The target is the RteC protein from Prevotellaceae.

Target sequence: MTNKRKLKKAINKICNDLFAECIAYSLYNGKHDNENVDTILASIININSDFVKRISHPEPGMKPKSYYKKILNDFDKSIYEVIDNICNLG

Starting nanobody, numbered sequentially along the chain: QWQLVESGGGLVQAGGSLRLSCTASGFPVNYADTGWYRQTAGNEREWVAFIHMRIRIAYADSVKGRFTISRDNAKNTVYLQMNSLKPEDTAVYYCAARGLWQEEPSWGQGTPVTVSS

Co-folded model of the target and the binder:
């Protein structure tokens, strides 16, 4: 049974949690760098949209296991960069 | 696929210190929820300390000021520094980690700590 619905739900939850963490960090630190905060928030929105789209529209010509493995690895890297950027705000 | 291996437990006198280690394979602990729990015979596991994605750290009230959780990214290892140990800290200590995609945490085998008076 395909778990596309489960994957999309997990991506949405991970991105929503990071969005909230970035907002909370900005509020508690007096918004020292509003432009960098806005940039991080925009990147989370773009990551969320892009990876949900990738799961919904698999690339023709790639084997399904290879395609989803690449999506998950790319998502992990994107999320790690966001976490690093949030930690560096302050 | 990923394993947690605890070490550093043992026998120590009250007032002493121990440092527990938990080395992970298959997932970077720096981007995981990681924590330490402990269990005495006949009781449920009790939460001790927690790191949420390197952003937030929290401790149980019973260990605040005495225990410190930390990590070493290069070794993919989470530590629990336990100072001013008391006999009531005697337990089997478990490392737990939950990666980005996991619903359920992964657990180590446990490392026993005995604090004698």
């Amino acid at each position: 049974m395909t778990n596309k619905r489960k994957l999309k739900k997990a991506i949405n939850k991970i991105c929503n949690d990071l969005f909230a963490e970035c907002i909370a960090y900005s509020l508690y630190n007096g918004k020292h760098d509003n432009e960098n905060v806005d940039t991080i928030l925009a990147s989370i929105i773009n990551i969320n949209s892009d990876f949900v789209k990738r799961i919904s529209h698999p690339e023709p010509g790639m084997k399904p296991k290879s395609y989803y493995k690449k999506i998950l690895n790319d998502f992990d890297k994107s999320i790690y960069e966001v976490i690093d950027n949030i930690c560096n705000l302050g | 696929q990923w394993q947690l291996v605890e070490s550093g437990g043992g026998l120590v006198q009250a007032g002493g210190s121990l440092r527990l280690s938990c080395t992970a394979s298959g997932f970077p602990v720096n981007y995981a929820d990681t924590g330490w729990y402990r269990q005495t015979a006949g009781n449920e596991r009790e939460w001790v300390a927690f790191i949420h994605m390197r952003i937030r750290i929290a401790y149980a009230d019973s260990v605040k000021g005495r225990f410190t959780i930390s990590r070493d990214n290069a070794k993919n290892t989470v530590y629990l520094q336990m100072n001013s140990l008391k006999p009531e800290d005697t337990a089997v200590y478990y490392c737990a980690a939950r990666g980005l995609w996991q619903e359920e945490p992964s657990w180590g085998q446990g490392t026993p700590v005995t604090v004698s008076s």

All structures and binding changes described here are computed predictions, not experimental observations.

Q: In the binder's CDR2 loop, I55 grazes target E21 and C87, and R56 forms a salt bridge with E21. How would I55V and R56L together change the interaction?

A: They are predicted to weaken it, so the starting design remains the parent. The mutant has no reliable modelled pose. Leucine cannot pair with target E21, a plausible cause, though the two substitutions are not separated here.

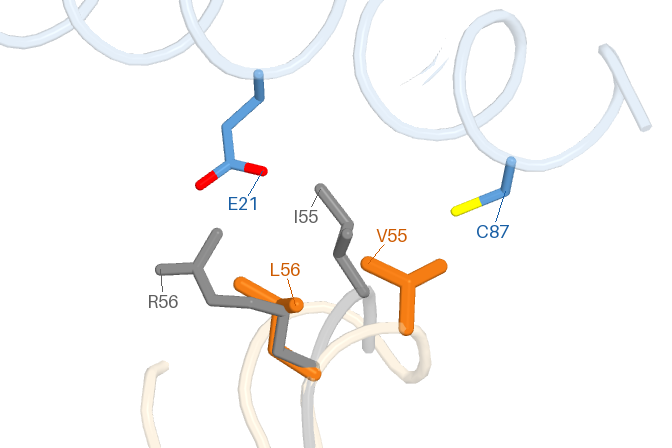
I55V and R56L near target E21 and C87, with old side chains gray, new ones orange and target residues blue. Here and below, any dashes link polar atoms that lie close in one sampled model; a bond that most other predictions lack is treated as absent in the text.

Q: Binder F27, in CDR1, lightly touches target Y80. Binder R54, in CDR2, forms a salt bridge with target D84 and rests against C87. Is F27Y with R54T expected to enhance or reduce affinity?

A: It is expected to enhance it greatly, and this mutant becomes the parent. Y27 still only brushes target Y80, while T54 gives up the salt bridge and sits against target I86. Binder I55 now meets target C87, and binder L100 loses its contact with target D76. A compact threonine may let CDR2 settle onto this nonpolar patch, but neither substitution can be credited alone.

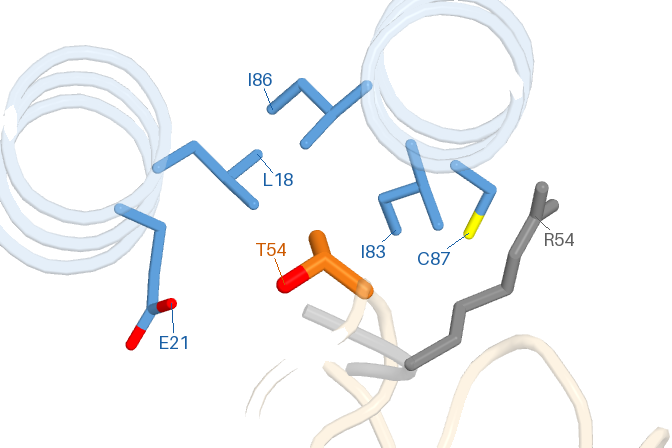
R54T among target L18, E21, I83, I86 and C87.

Q: Binder Y31, in CDR1, lies against target Y80, I83 and D84 and hydrogen-bonds to D84. Would Y31R make a stronger or weaker binder?

A: Neither. Predicted binding is comparable, and the parent stays. R31 keeps the contacts with target Y80 and I83 and forms a salt bridge with D84, so its long stem and charged tip seem to stand in for tyrosine's ring and hydroxyl. Elsewhere, binder T54 reaches target I83, while binder R98 approaches the like-charged target K13, possibly offsetting any gain.

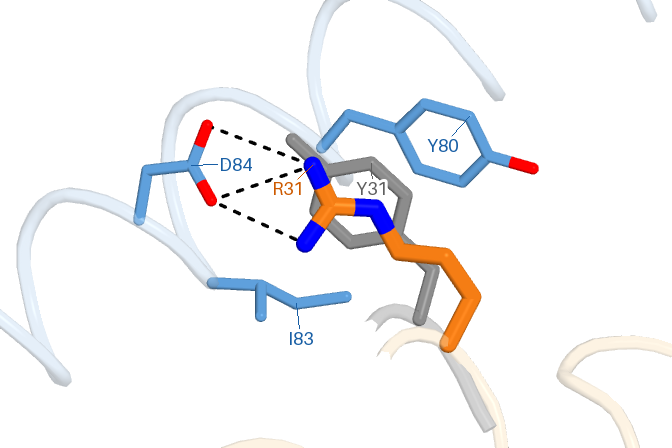
Y31R beside target Y80, I83 and D84.

Q: Binder R56 leans on target E21 and pairs with its charge. Binder W101, in CDR3, nestles among target L7, A10, I11, I14, L72 and F75 and hydrogen-bonds to D76. What's the verdict on R56T with W101L?

A: Unfavourable, with much weaker predicted binding and no dependable pose. Threonine lacks arginine's charge, and leucine lacks both the breadth and the ring NH of tryptophan. Either loss could be responsible.

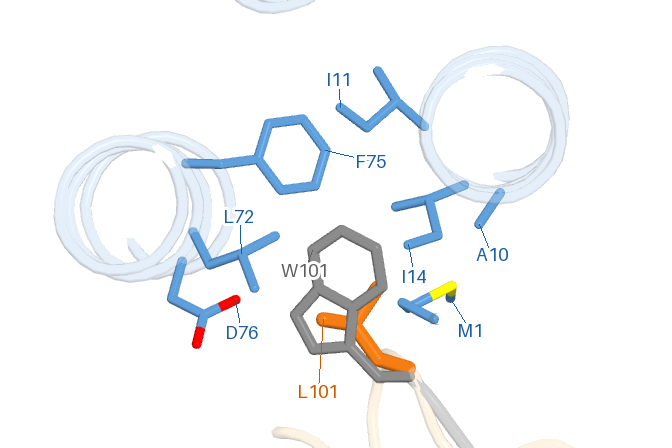
W101L among target A10, I11, I14, L72, F75 and D76.

Q: W101F puts a different aromatic ring where the binder's tryptophan fills that hydrophobic pocket between target helices. How would it change the interaction?

A: It is predicted to weaken it sharply, and the mutant cannot be placed on the target with confidence. Aromatic character alone appears insufficient: phenylalanine covers less surface and has no side-chain donor for target D76.

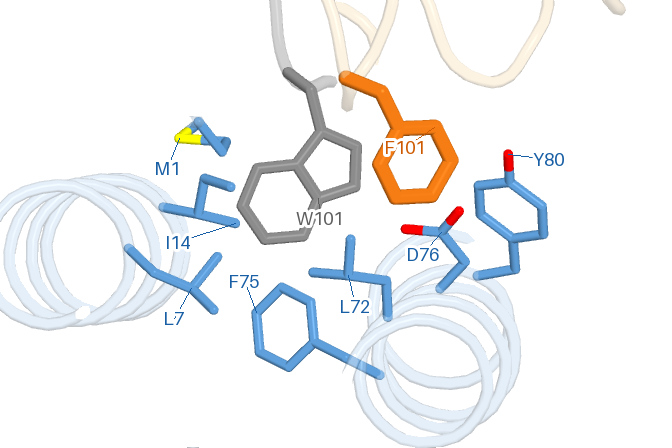
W101F near target L7, I14, L72, F75 and D76.

Q: Y31L replaces the binder ring that spans target Y80, I83 and D84 with a branched aliphatic side chain. Is it expected to enhance or reduce affinity?

A: It is expected to reduce it greatly. L31 retains only target Y80, which binder N30 now also touches. The contacts with target I83 and D84 are gone, hydrogen bond included, suggesting that leucine has the wrong reach or shape for this helix face.

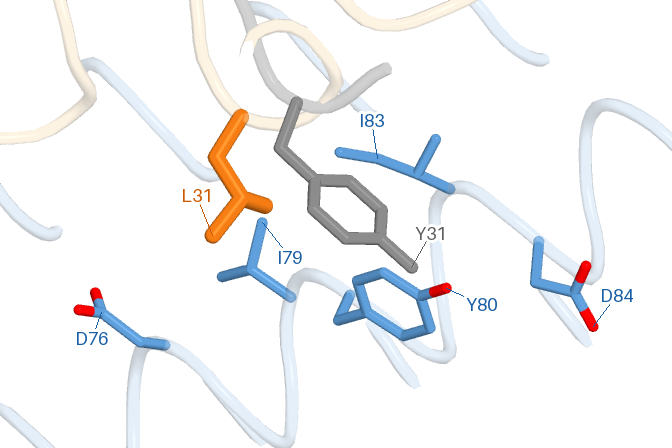
Y31L beside target I79, Y80, I83 and D84.

Q: In CDR1, binder Y27 skims target Y80, and binder N30 skims target I83 and D84. Would Y27F with N30D give a stronger or weaker binder?

A: Weaker, by prediction. F27 keeps its faint contact with target Y80, while D30 brushes only target I83. A carboxylate near target D84 may be repelled, although removing the hydroxyl at binder position 27 could also contribute.

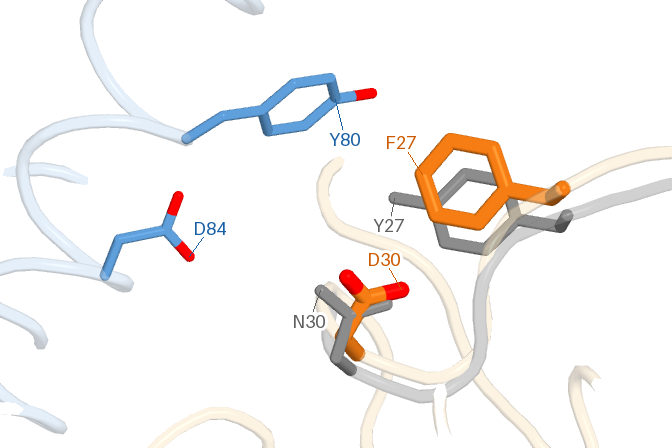
Y27F and N30D near target Y80 and D84.

Q: Binder Y31 hydrogen-bonds to target D84, and binder W101 to target D76, each also burying its ring against the target. What's the verdict on Y31L with W101F?

A: Unfavourable: computed binding is far weaker, and no trustworthy pose emerges. Each substitution is damaging alone, and nothing suggests that one compensates for the other. Both shrink the side chain and remove its hydrogen-bond donor.

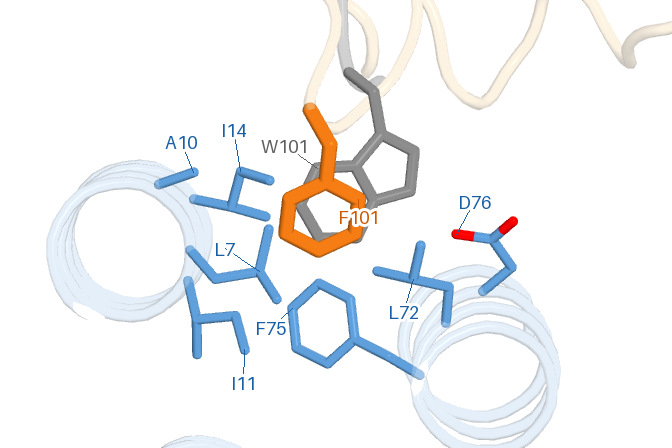
W101F among target L7, A10, I11, I14, L72, F75 and D76.

Q: Y27F and Y31F remove the hydroxyls from two binder tyrosines, the first at the edge of target Y80 and the second bonded to target D84. How would they change the interaction?

A: They are predicted to weaken it severely, leaving the pose uncertain. A rigid ring at binder position 31 may sit poorly beside target D84 once it has no hydroxyl to offer. Y27F is not tested alone, so its share is unknown.

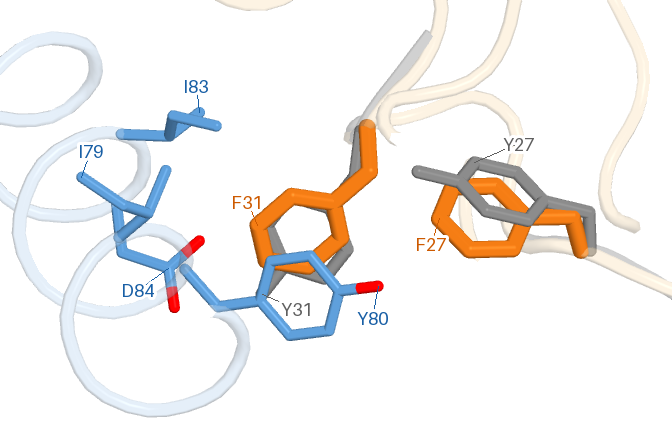
Y27F and Y31F near target I79, Y80, I83 and D84.

Q: R56G removes the binder side chain that lies against target E21 and forms a salt bridge with it. Is it expected to enhance or reduce affinity?

A: It is expected to reduce it greatly, and the modelled complex is unreliable. This single substitution points to the charge pair with target E21 as an anchor, though glycine may also loosen CDR2.

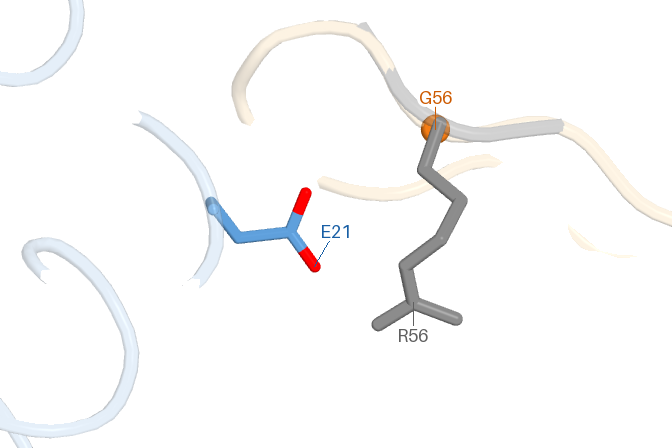
R56G opposite target E21.

Q: Binder Y31 covers target Y80, I83 and D84, while binder I55 rests on target Y25 and C87. Would Y31M with I55V make a stronger or weaker binder?

A: Neither. Modelled binding is about the same, and the parent is kept. M31 touches target D76 and Y80, V55 keeps target Y25 and C87, and binder T54 gains target I83. The bond to target D84 is therefore dispensable in this setting. Flexible methionine may find packing that leucine cannot, or the smaller valine may offset a loss.

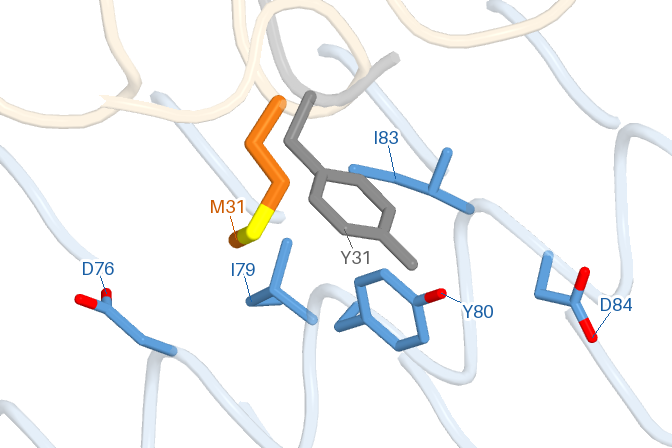
Y31M beside target D76, I79, Y80, I83 and D84.

Q: Binder H52, in CDR2, sits against target E21, and binder Y31 against target Y80, I83 and D84. What's the verdict on Y31R with H52Y?

A: Unfavourable, with far weaker binding predicted. Y52 still meets target E21, and binder Y27 gains a hydrogen bond to target Y80, but R31 now touches only Y80. Since Y31R alone is tolerated, the likely cause is the bulkier tyrosine at position 52, by itself or in combination with the arginine.

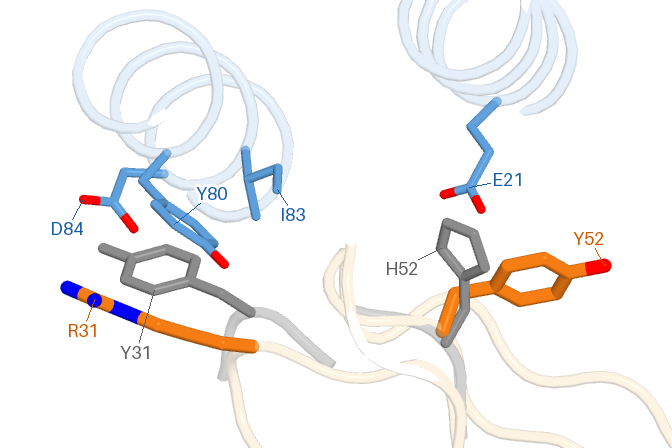
Y31R and H52Y with target E21, Y80, I83 and D84.

Q: W101M places a flexible, nonpolar side chain where the binder's tryptophan meets target I11, I14, F75 and their neighbours. How would it change the interaction?

A: It is predicted to weaken it greatly, with no convincing bound arrangement. Flexibility apparently cannot replace a broad, flat ring system in this pocket, and methionine cannot donate a hydrogen bond to target D76 from its side chain.

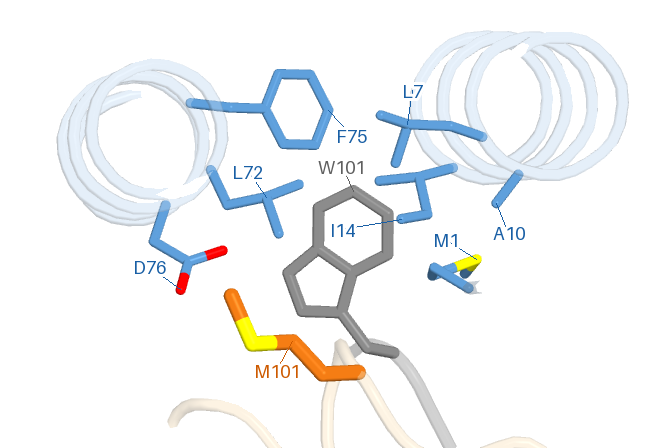
W101M among target L7, A10, I14, L72, F75 and D76.

Q: R56Y exchanges the binder's salt-bridge partner for target E21 for a large, polar aromatic residue. Is it expected to enhance or reduce affinity?

A: A large reduction is expected, and the mutant's position on the target is unresolved. Tyrosine supplies bulk and a hydroxyl yet fares badly, as glycine does. This suggests that target E21 calls for arginine's positive charge and reach.

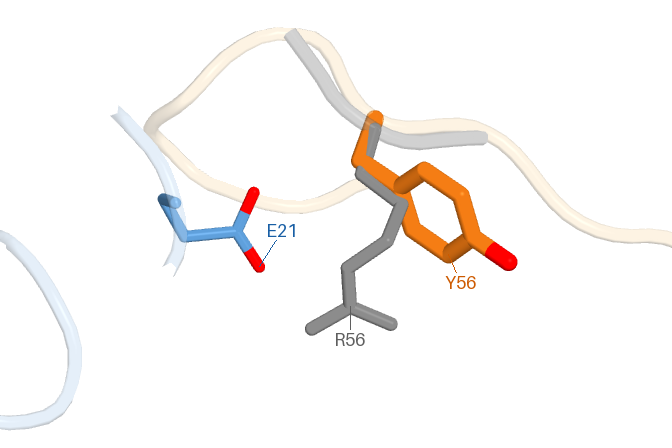
R56Y opposite target E21.

Q: I55A trims the binder's CDR2 side chain that lies against target Y25 and C87. Would the result be a stronger or weaker binder?

A: Stronger, by prediction, and this mutant becomes the parent. A55 only grazes target C87 and no longer reaches target Y25, so the contacts do not explain the gain. One possibility is that a small side chain lets the loop sit with less strain.

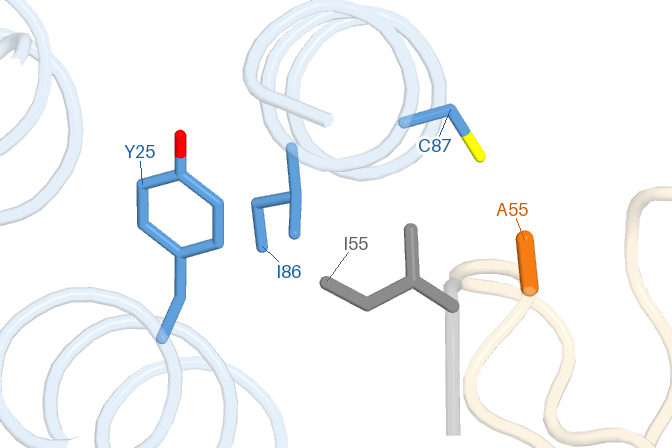
I55A near target Y25, I86 and C87.

Q: Binder M53, also in CDR2, presses against target I83. What's the verdict on M53Y?

A: Unfavourable: predicted binding is weaker than the new parent's. Y53 keeps target I83 and adds L18, while binder T54 gains target E21 and binder L100 gains target Y80. The added contacts do not account for the decline. A rigid ring with a polar tip may suit this nonpolar spot less well than pliable methionine.

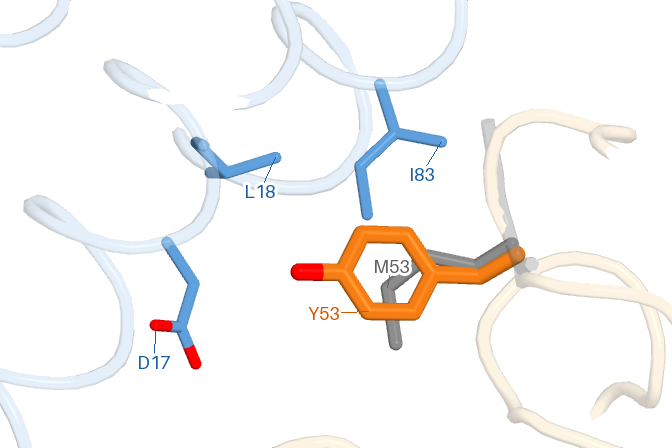
M53Y beside target D17, L18 and I83.

Q: Binder T54 touches target I86, and binder W101 occupies the hydrophobic pocket beside target D76. How would T54W with W101V change the interaction?

A: The pair is predicted to weaken it greatly, and no pose is credible. Valine probably leaves much of the pocket empty, in keeping with the other replacements of W101. The effect of tryptophan at position 54 cannot be separated out.

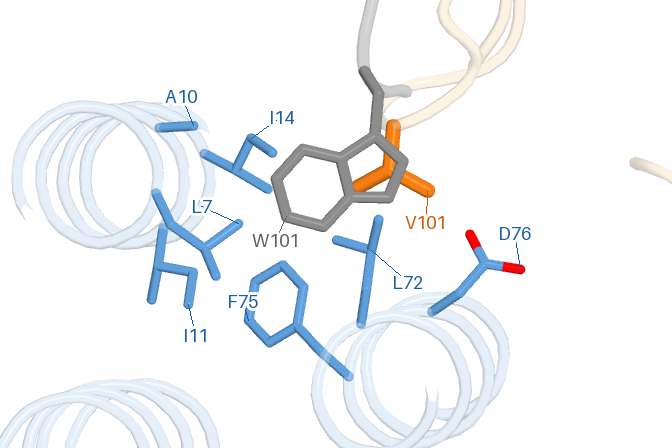
W101V among target L7, A10, I11, I14, L72, F75 and D76.

Q: H52N swaps the binder ring that rests on target E21 for a small amide. Is it expected to enhance or reduce affinity?

A: It is expected to reduce it, so the parent stays. N52 makes a hydrogen bond to target E21 in place of the ring's packing. That bond must compete with water and may be worth less than histidine's fit.

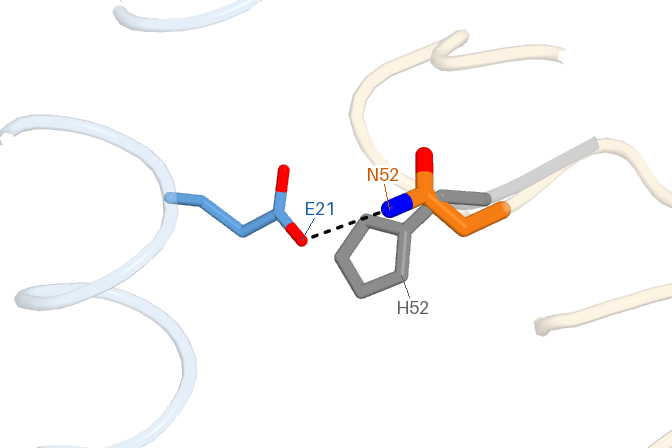
H52N beside target E21.

The best design overall carries F27Y, R54T and I55A. It is predicted to bind far better than the starting nanobody, and its interface is modelled with confidence.

Final sequence: QWQLVESGGGLVQAGGSLRLSCTASGYPVNYADTGWYRQTAGNEREWVAFIHMTARIAYADSVKGRFTISRDNAKNTVYLQMNSLKPEDTAVYYCAARGLWQEEPSWGQGTPVTVSS

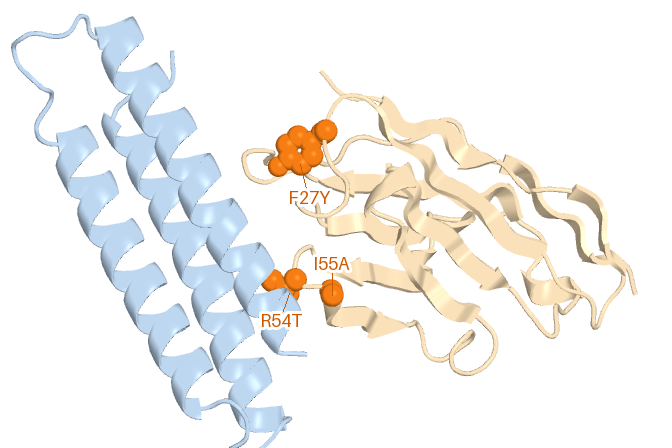
The final complex, with the target pale blue, the binder pale orange and the side chains from F27Y, R54T and I55A as orange spheres.

For this target, the predictions favour a binder anchored by W101 and R56. Tryptophan fills the pocket lined by target L7, A10, I11, I14, L72 and F75 and bonds to D76, with binder L100 covering target I14 and I79 alongside. Arginine supplies a long, positive partner for target E21. Binder position 31 favours tyrosine across target Y80, I83 and D84, although arginine is comparable, as is methionine when paired with I55V. In CDR2, the preferred set is histidine at 52, pliable methionine at 53 and small residues at 54 and 55, with the support for T54 coming only in combination with Y27.

The predictions argue against replacing binder W101 or R56, and against leucine at 31, asparagine at 52 or tyrosine at 53. Aspartate at 30, phenylalanine at 31 and tyrosine at 52 are also suspect, though each appears only in a double mutant. Beyond the anchors, a side chain's fit seems to matter more than any extra contact it makes.